# Shaping an antibody interface against a VOC domain-containing protein

The target is a VOC domain-containing protein: MSVMTVPAINSVAWFEFGTNQPEKVKEFYGELFDWKYVLNTNTPGVTYHSVMTPGAQQPAGGVWDSEGGFPDYAVFYVVVQDVAATVARAERLGAEVLMAPVSDSAGFTFARLRDTAGNHFGVFSAPAR

The starting antibody Fv, numbered sequentially along each chain, is: VH: QVQLVQSGAEVKKPGASVKVSCKASGYTFTDYIINWVRQAPGQGLEWMGWINIDSGKTDYAQKVQGRVTMTADTSTSTAYMDLRSLRSDDTAVYYCARTDLRSLSQEFDVWGQGTTVTVSS VL: DIVMTQTPLSLSVTPGQPASISCKSSQSLLFPPPHSLVYWYLQKPGQPPQLLIYEVSNRFSGVPDRFSGSGSGTDFTLKISRVEAEDVGIYYCMQLHGVRYTFGQGTKVEIK

The predicted pose of the binder on its target:
């Protein structure tokens, strides 16, 4: 019996690999965890695969092929109510802002931060209803 | 001491080629990308492309695509930029600059001194 | 192609007065990564460029705190709170979009 879980505000809602070796990454996690991959065609000029984890109804993360032009990384994203407010509070707690809040045309807002221990992570908010 | 030291000035005729070298010292060469940036007299900076030293992969600016080849020799810690079919508007100072593949910030933190290439008949 | 447009192209400043340089990108930063990151460089007369600001607002090591960067979306600003004689030169913004870089045209800063 499976339990369907919808990400709540302040929960981890996405993960992302950036990698110069996307086929190695996809093979490794596919073999280890039975992850499946779907090519994302929504972003021209960017090679990005969505990650389908076992039993999931929607993608859980992505794999970006950086083509040798960016360092390898693995980060998580937390879904929040208000990205600007979260970033401001994170700064007061001692975080560094790596990418200030940016909104896309669909109304999603994103930011990237470095926590007080130096780890990179992201936050995002869905469009207002 | 981290340094990028470039080859000396070149004078070339239109239609010729030039190969500029960029010798790295004081750091692990294969941990970095080398970018090439040029500046025509009295003009701004123009990014030309990069080479990933470890993998040998390259990406070139559209304006120079087809005329440029960027290479590296890890045994001598030297990057090269070969620009072919030279035109008078290729007259510029050519810089190499590094970016750190261990860091997500990707700034050009260290630059070479520049190499003047003059293309004239 | 990404275009970075700087304004003004030239700036004449009385020593000790503030200066502000604008840089506008033809495209906004997009999610997901790679980041379209913004950097500021100073090229002093007769020298190669030197890094001032990375990732929009972070000062590089050794850069005085009179320099500050800000911005989001398509609009970015470099501010110098009090211009000193050693600050003369040409200031460039640069953007990383995907894995490619684009410079602005430059802003020449002079002391009047």

All structures and binding effects here are computed estimates that still need testing by experiment.

## CDR-H3 and target F70 and P71

The first variant carries VH L101G and VH S103R, and is predicted to bind far less readily than the start. VH L101 grazes target G68, F70 and P71, while VH S103 just reaches P71. The variant cannot be placed reliably, so its contacts are unknown. Glycine may loosen the loop, or arginine may crowd it. The start remains the working design.

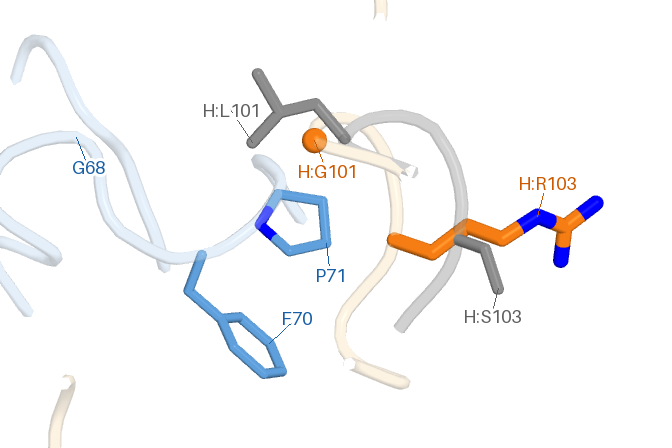
VH S103R and L101G are overlaid on the earlier pose, with old side chains gray, new ones orange, and target G68, F70 and P71 blue. Dashes in these pictures mark polar contacts in a single prediction; a bond that most other predictions lack is treated as absent in the text.

Pairing VH L101V with VL P34M is a strongly affinity-reducing change in the prediction, and is dropped. VL P34 has no stable target contact beforehand, and no dependable pose emerges afterward. Because proline restricts the backbone, replacing it could disturb CDR-L1 even without removing a contact, though the shorter valine could equally be responsible.

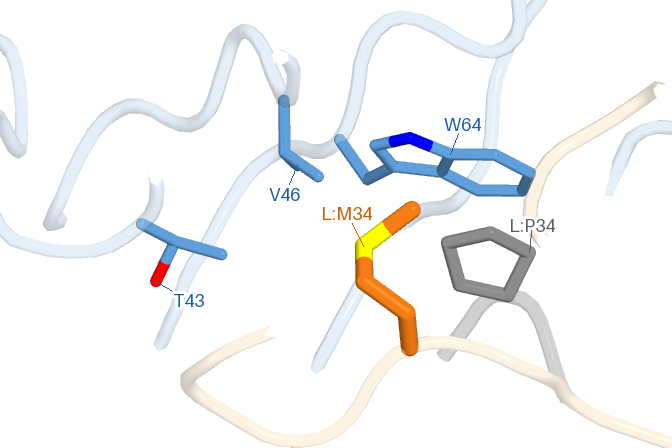
VL P34M is overlaid on the earlier pose near target T43, V46 and W64.

VH S103P with VH Q106T is expected to weaken the complex greatly, so neither edit is kept. VH Q106 lies against target F70 and P71, and the variant's placement is uncertain. Threonine may be too short to reach those rings, or the new proline may bend CDR-H3 away.

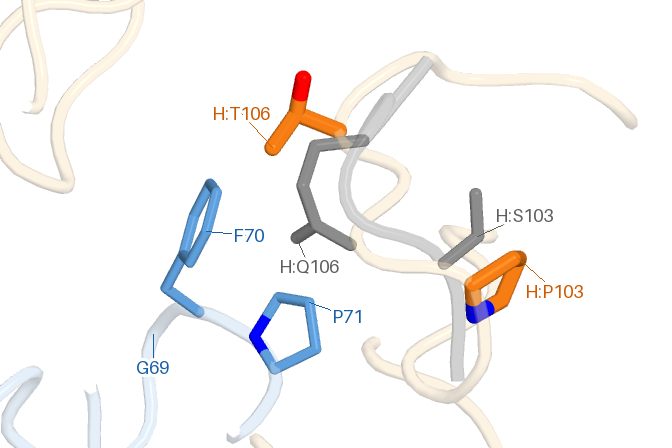
VH Q106T and S103P are overlaid on the earlier pose beside target G69, F70 and P71.

Compared with the working design, the VH L101M and VL L37M variant is predicted to bind tighter. Both leucines only brush the target, whereas VH M101 settles against target F70 and P71, and VL M37 against target F70 and L98. VL F31 also gains contact with target D104. Long, flexible methionines plausibly fill this nonpolar patch better, although their contributions cannot be separated here. Both enter the working design.

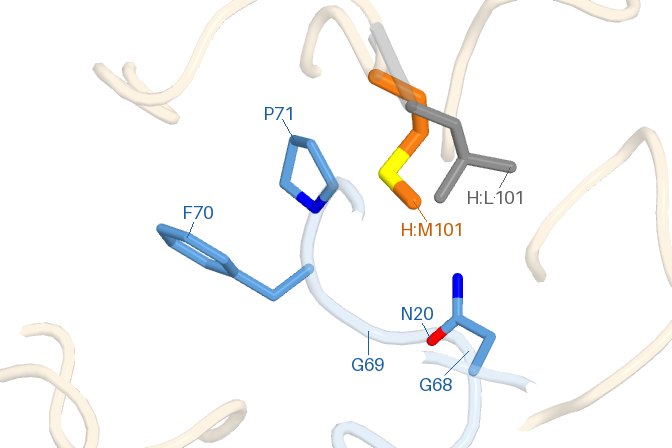
VH L101M is shown with target N20, G68, G69, F70 and P71.

With VH M101V alone, the binder is modelled to engage the target far less readily. Methionine's fit against target F70 and P71 gives way to an uncertain pose. This edit isolates the position, and suggests that nonpolar character is not enough: valine branches next to the backbone and has less reach. Methionine stays.

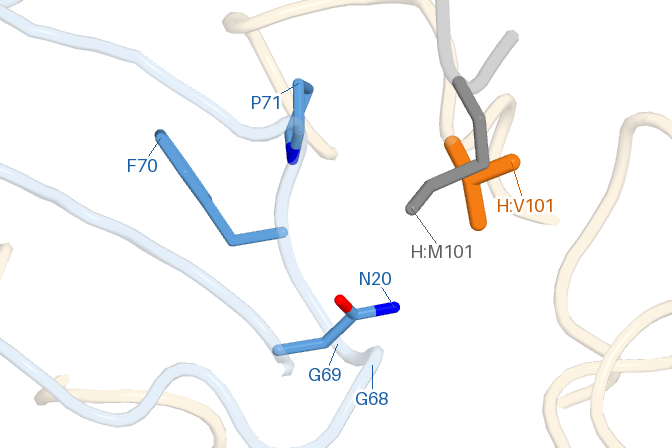
VH M101V is shown with target N20, G68, G69, F70 and P71.

## The loops around CDR-H3

Combining VH W50N with VL S36I is computed to reduce affinity sharply, and the pair is discarded. VH W50 covers target G68 and G69, while VL S36 skims target M99 and A100. The variant has no trustworthy pose. Glycines expose backbone that suits a broad ring, so asparagine may cover too little, although the bulkier isoleucine could also interfere.

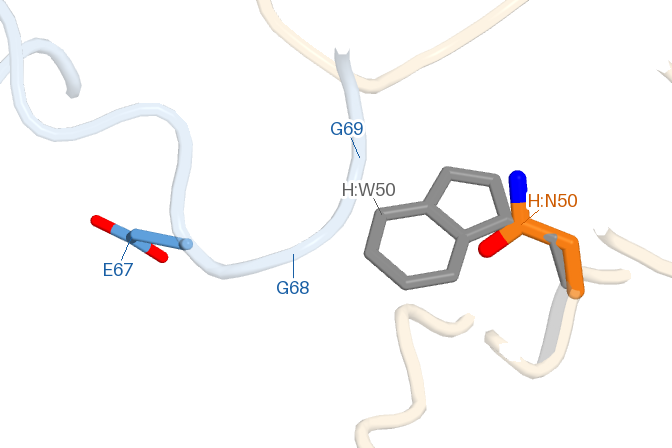
VH W50N is overlaid on the earlier pose beside target E67, G68 and G69.

VL L30T with VL H35F is expected to strengthen the complex. Where leucine simply rests on target T43, VL T30 hydrogen-bonds to it and to the backbone of target N42. VL F35 gives up histidine's hydrogen bond to target R112 and instead lies against R112 and H120, while still touching F70. A small polar group seems to suit the first site and a nonpolar ring the second, but neither edit is tested alone.

Nearby, VL L29 gains a backbone hydrogen bond with target S105, while VL N58 loses its bond to target V97. Both edits are carried forward.

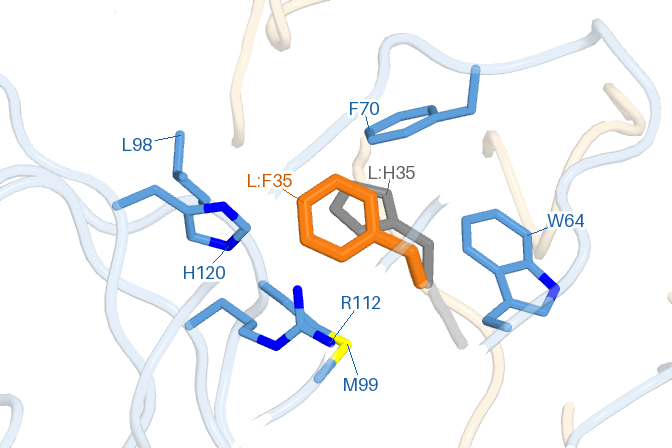
VL H35F is shown among target W64, F70, L98, M99, R112 and H120.

Against this working design, the VH M101D and VL L29K variant is predicted to bind more weakly. Methionine's contact with target G69, F70 and P71 shrinks to a light touch on the last two. VL K29 retains target D104 and the backbone bond to S105, but loses V102. Either charge may be poorly suited to its nonpolar neighbours, and neither is kept.

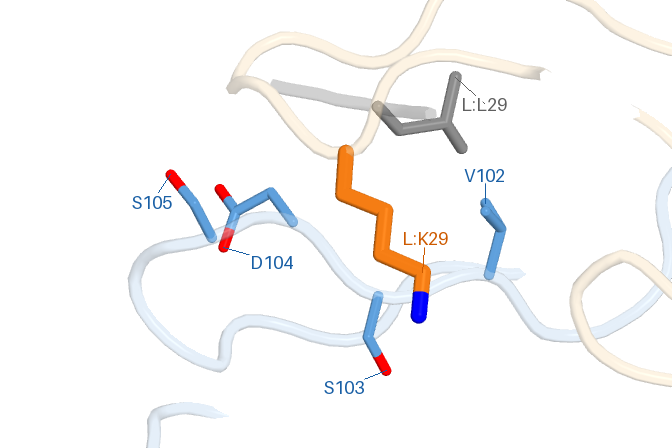
VL L29K is shown beside target V102, S103, D104 and S105.

Given VH I33F and VL V99D, the binder is predicted to bind far less readily. VH I33 sits on target G69, and VL V99 on target W64, S66 and G69. With no reliable new pose, crowding by phenylalanine and the cost of burying aspartate are both only possible explanations. The working design is unchanged.

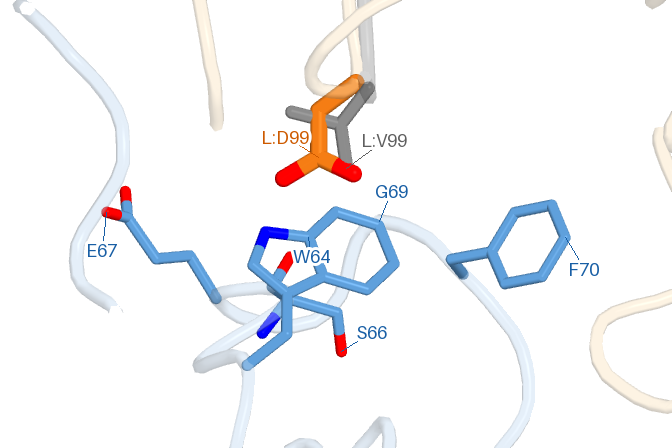
VL V99D is overlaid on the earlier pose near target W64, S66, E67, G69 and F70.

## CDR-L1 and target T43 and S105

VL P33V is a predicted affinity-enhancing change. Proline rests on target F110, yet valine only grazes target M99, V102 and D104, so its own contacts do not explain the gain. Its neighbours shift: VL F31 gains a backbone hydrogen bond to target T43 and trades target W14 for Y48, while VL P32 meets T43. VL T30 loses a hydrogen bond to T43, and VL L29 leaves target V102. Removing proline may let the whole loop settle more favorably. The edit joins the working design.

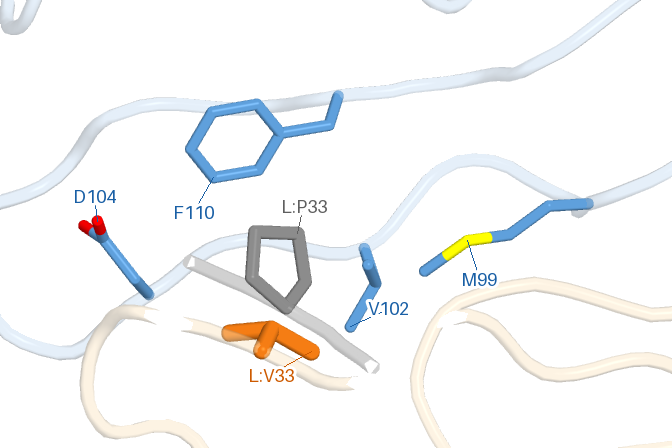
VL P33V is shown with target M99, V102, D104 and F110.

VH S105D with VL L29N is expected to leave the complex about as stable as before. VH D105 turns a faint contact with target R114 into a salt bridge. VL N29 keeps the backbone bond to target S105 and adds packing against target D104 and S105. The cost of stripping water from these polar groups may offset their new contacts. Neither edit is retained.

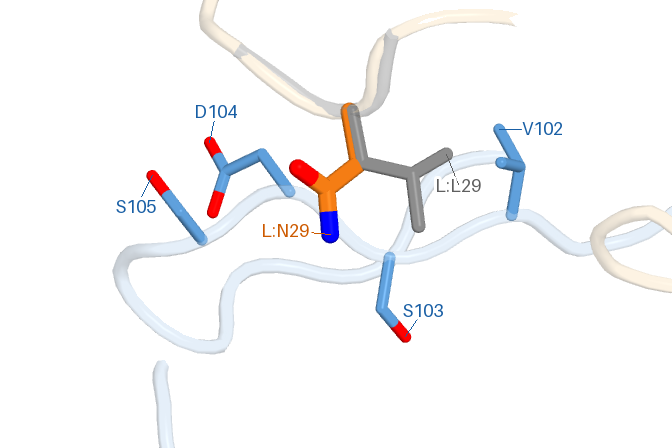
VL L29N is shown beside target V102, S103, D104 and S105.

## CDR-H2, CDR-L3 and their neighbours

The VH K57H variant and the working design are predicted to bind about equally. Lysine skims target N20, E67 and G68, whereas histidine lies against E67 and G68 and hydrogen-bonds to the E67 backbone. That bond may merely replace one with water. Lysine stays.

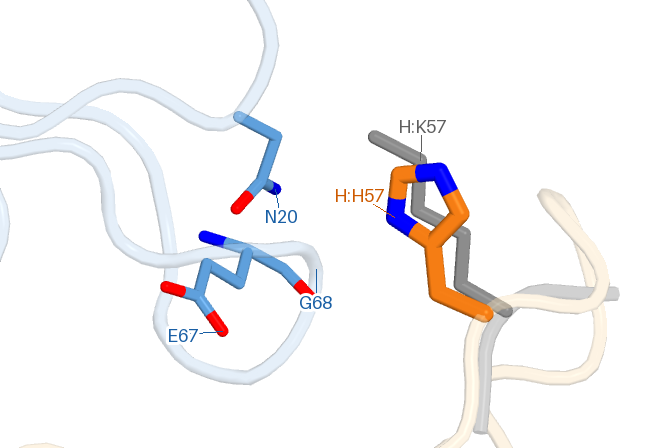
VH K57H is shown with target N20, E67 and G68.

Carrying VL T30V and VL G98P, the binder is modelled to bind far less readily. VL T30 rests on target N42 and makes a backbone hydrogen bond to T43, but valine hardly reaches either. VL F31 and P32 also lose their hold on target T43, although VL P98 fits more closely against target W64 than glycine does. Losing the threonine hydroxyl may unsettle CDR-L1, or proline may strain CDR-L3. Both edits are dropped.

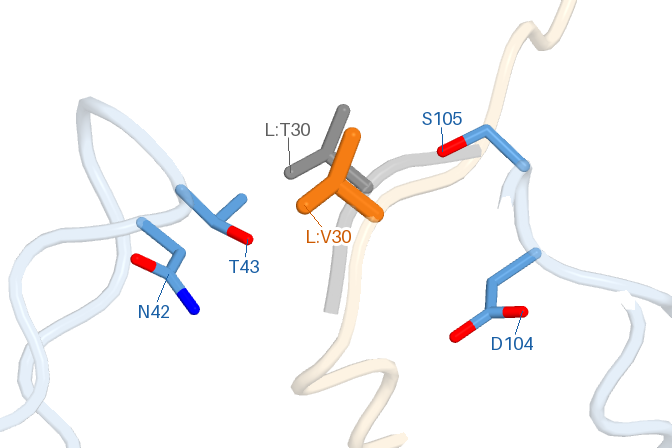
VL T30V is shown with target N42, T43, D104 and S105.

VH N52T together with VH Q106F is a strongly affinity-reducing change in the prediction, and is set aside. VH N52 hydrogen-bonds to the backbone of target G68, and VH Q106 lines target F70 and P71. The new contacts cannot be assigned with confidence. Threonine may miss the bond, or phenylalanine may be too bulky for an already occupied patch.

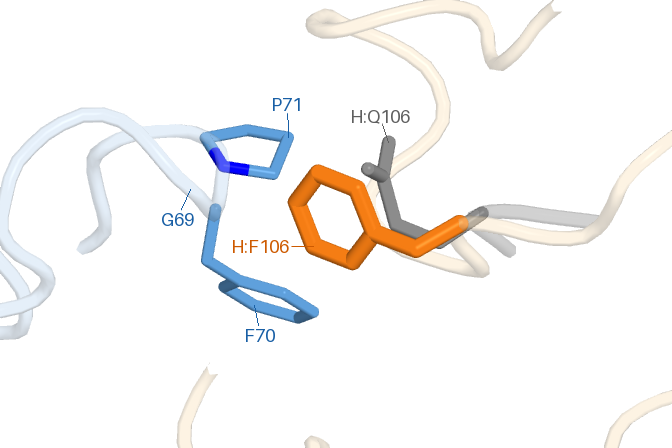
VH Q106F is overlaid on the earlier pose beside target G69, F70 and P71.

VL M37I with VL V99T is expected to weaken the complex. Isoleucine loses methionine's contact with target F70 and only brushes L98. Threonine keeps target W64 and G69 but loses S66, and CDR-L1 gives up hydrogen bonds to target S105 and T43. Like the original leucine at VL 37, isoleucine may lack reach, though the added polarity at VL 99 could contribute. Neither edit is kept.

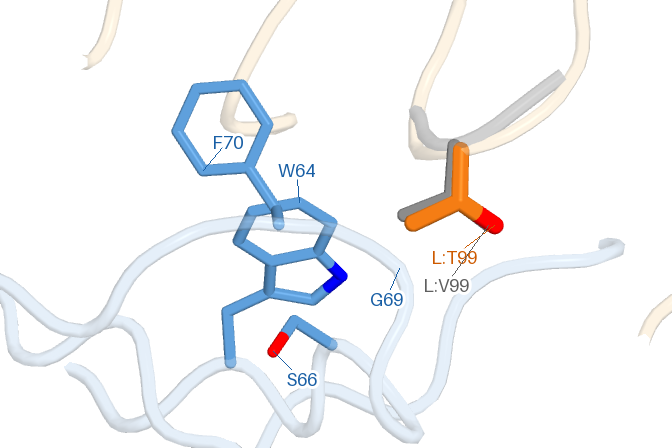
VL V99T is shown with target W64, S66, G69 and F70.

## The whole interface

The best design combines VH L101M with VL L30T, P33V, H35F and L37M, and is predicted to bind far better than the start.

Its sequence is: VH: QVQLVQSGAEVKKPGASVKVSCKASGYTFTDYIINWVRQAPGQGLEWMGWINIDSGKTDYAQKVQGRVTMTADTSTSTAYMDLRSLRSDDTAVYYCARTDMRSLSQEFDVWGQGTTVTVSS VL: DIVMTQTPLSLSVTPGQPASISCKSSQSLTFPVPFSMVYWYLQKPGQPPQLLIYEVSNRFSGVPDRFSGSGSGTDFTLKISRVEAEDVGIYYCMQLHGVRYTFGQGTKVEIK

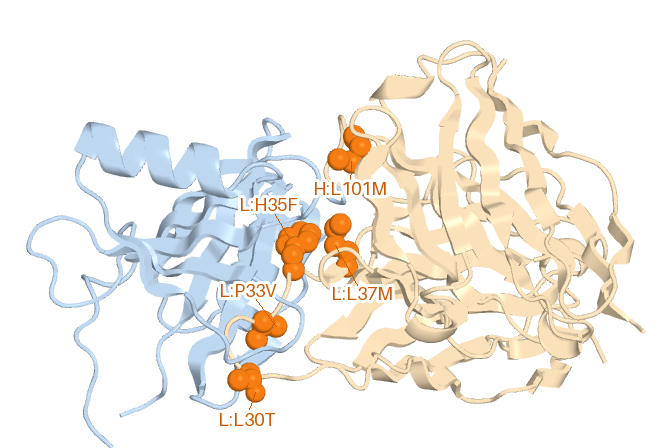
The final complex shows the target in pale blue and the binder in pale orange, with side chains that differ from the start as orange spheres.

The predictions favor surrounding target F70 and its neighbours with mostly nonpolar side chains: flexible methionines at VH 101 and VL 37, an aromatic ring at VL 35, and the original VH L104, VH Q106 and VL L96. Around target G68 and G69, they favor keeping the broad ring of VH W50, the hydrogen-bonding amide of VH N52, and the compact hydrophobic VH I33 and VL V99. In CDR-L1, the preferred combination is a small polar threonine at VL 30 and valine at VL 33, with the loop's backbone bonded to target T43 and S105.

The clearest thing to avoid is valine at VH 101. Paired edits also caution against charges beside nonpolar patches, new prolines in CDR-H3 or CDR-L3, and extra bulk at positions that already fit closely. Added polar contacts from VH 57 or VH 105 bring no clear predicted gain in these variants.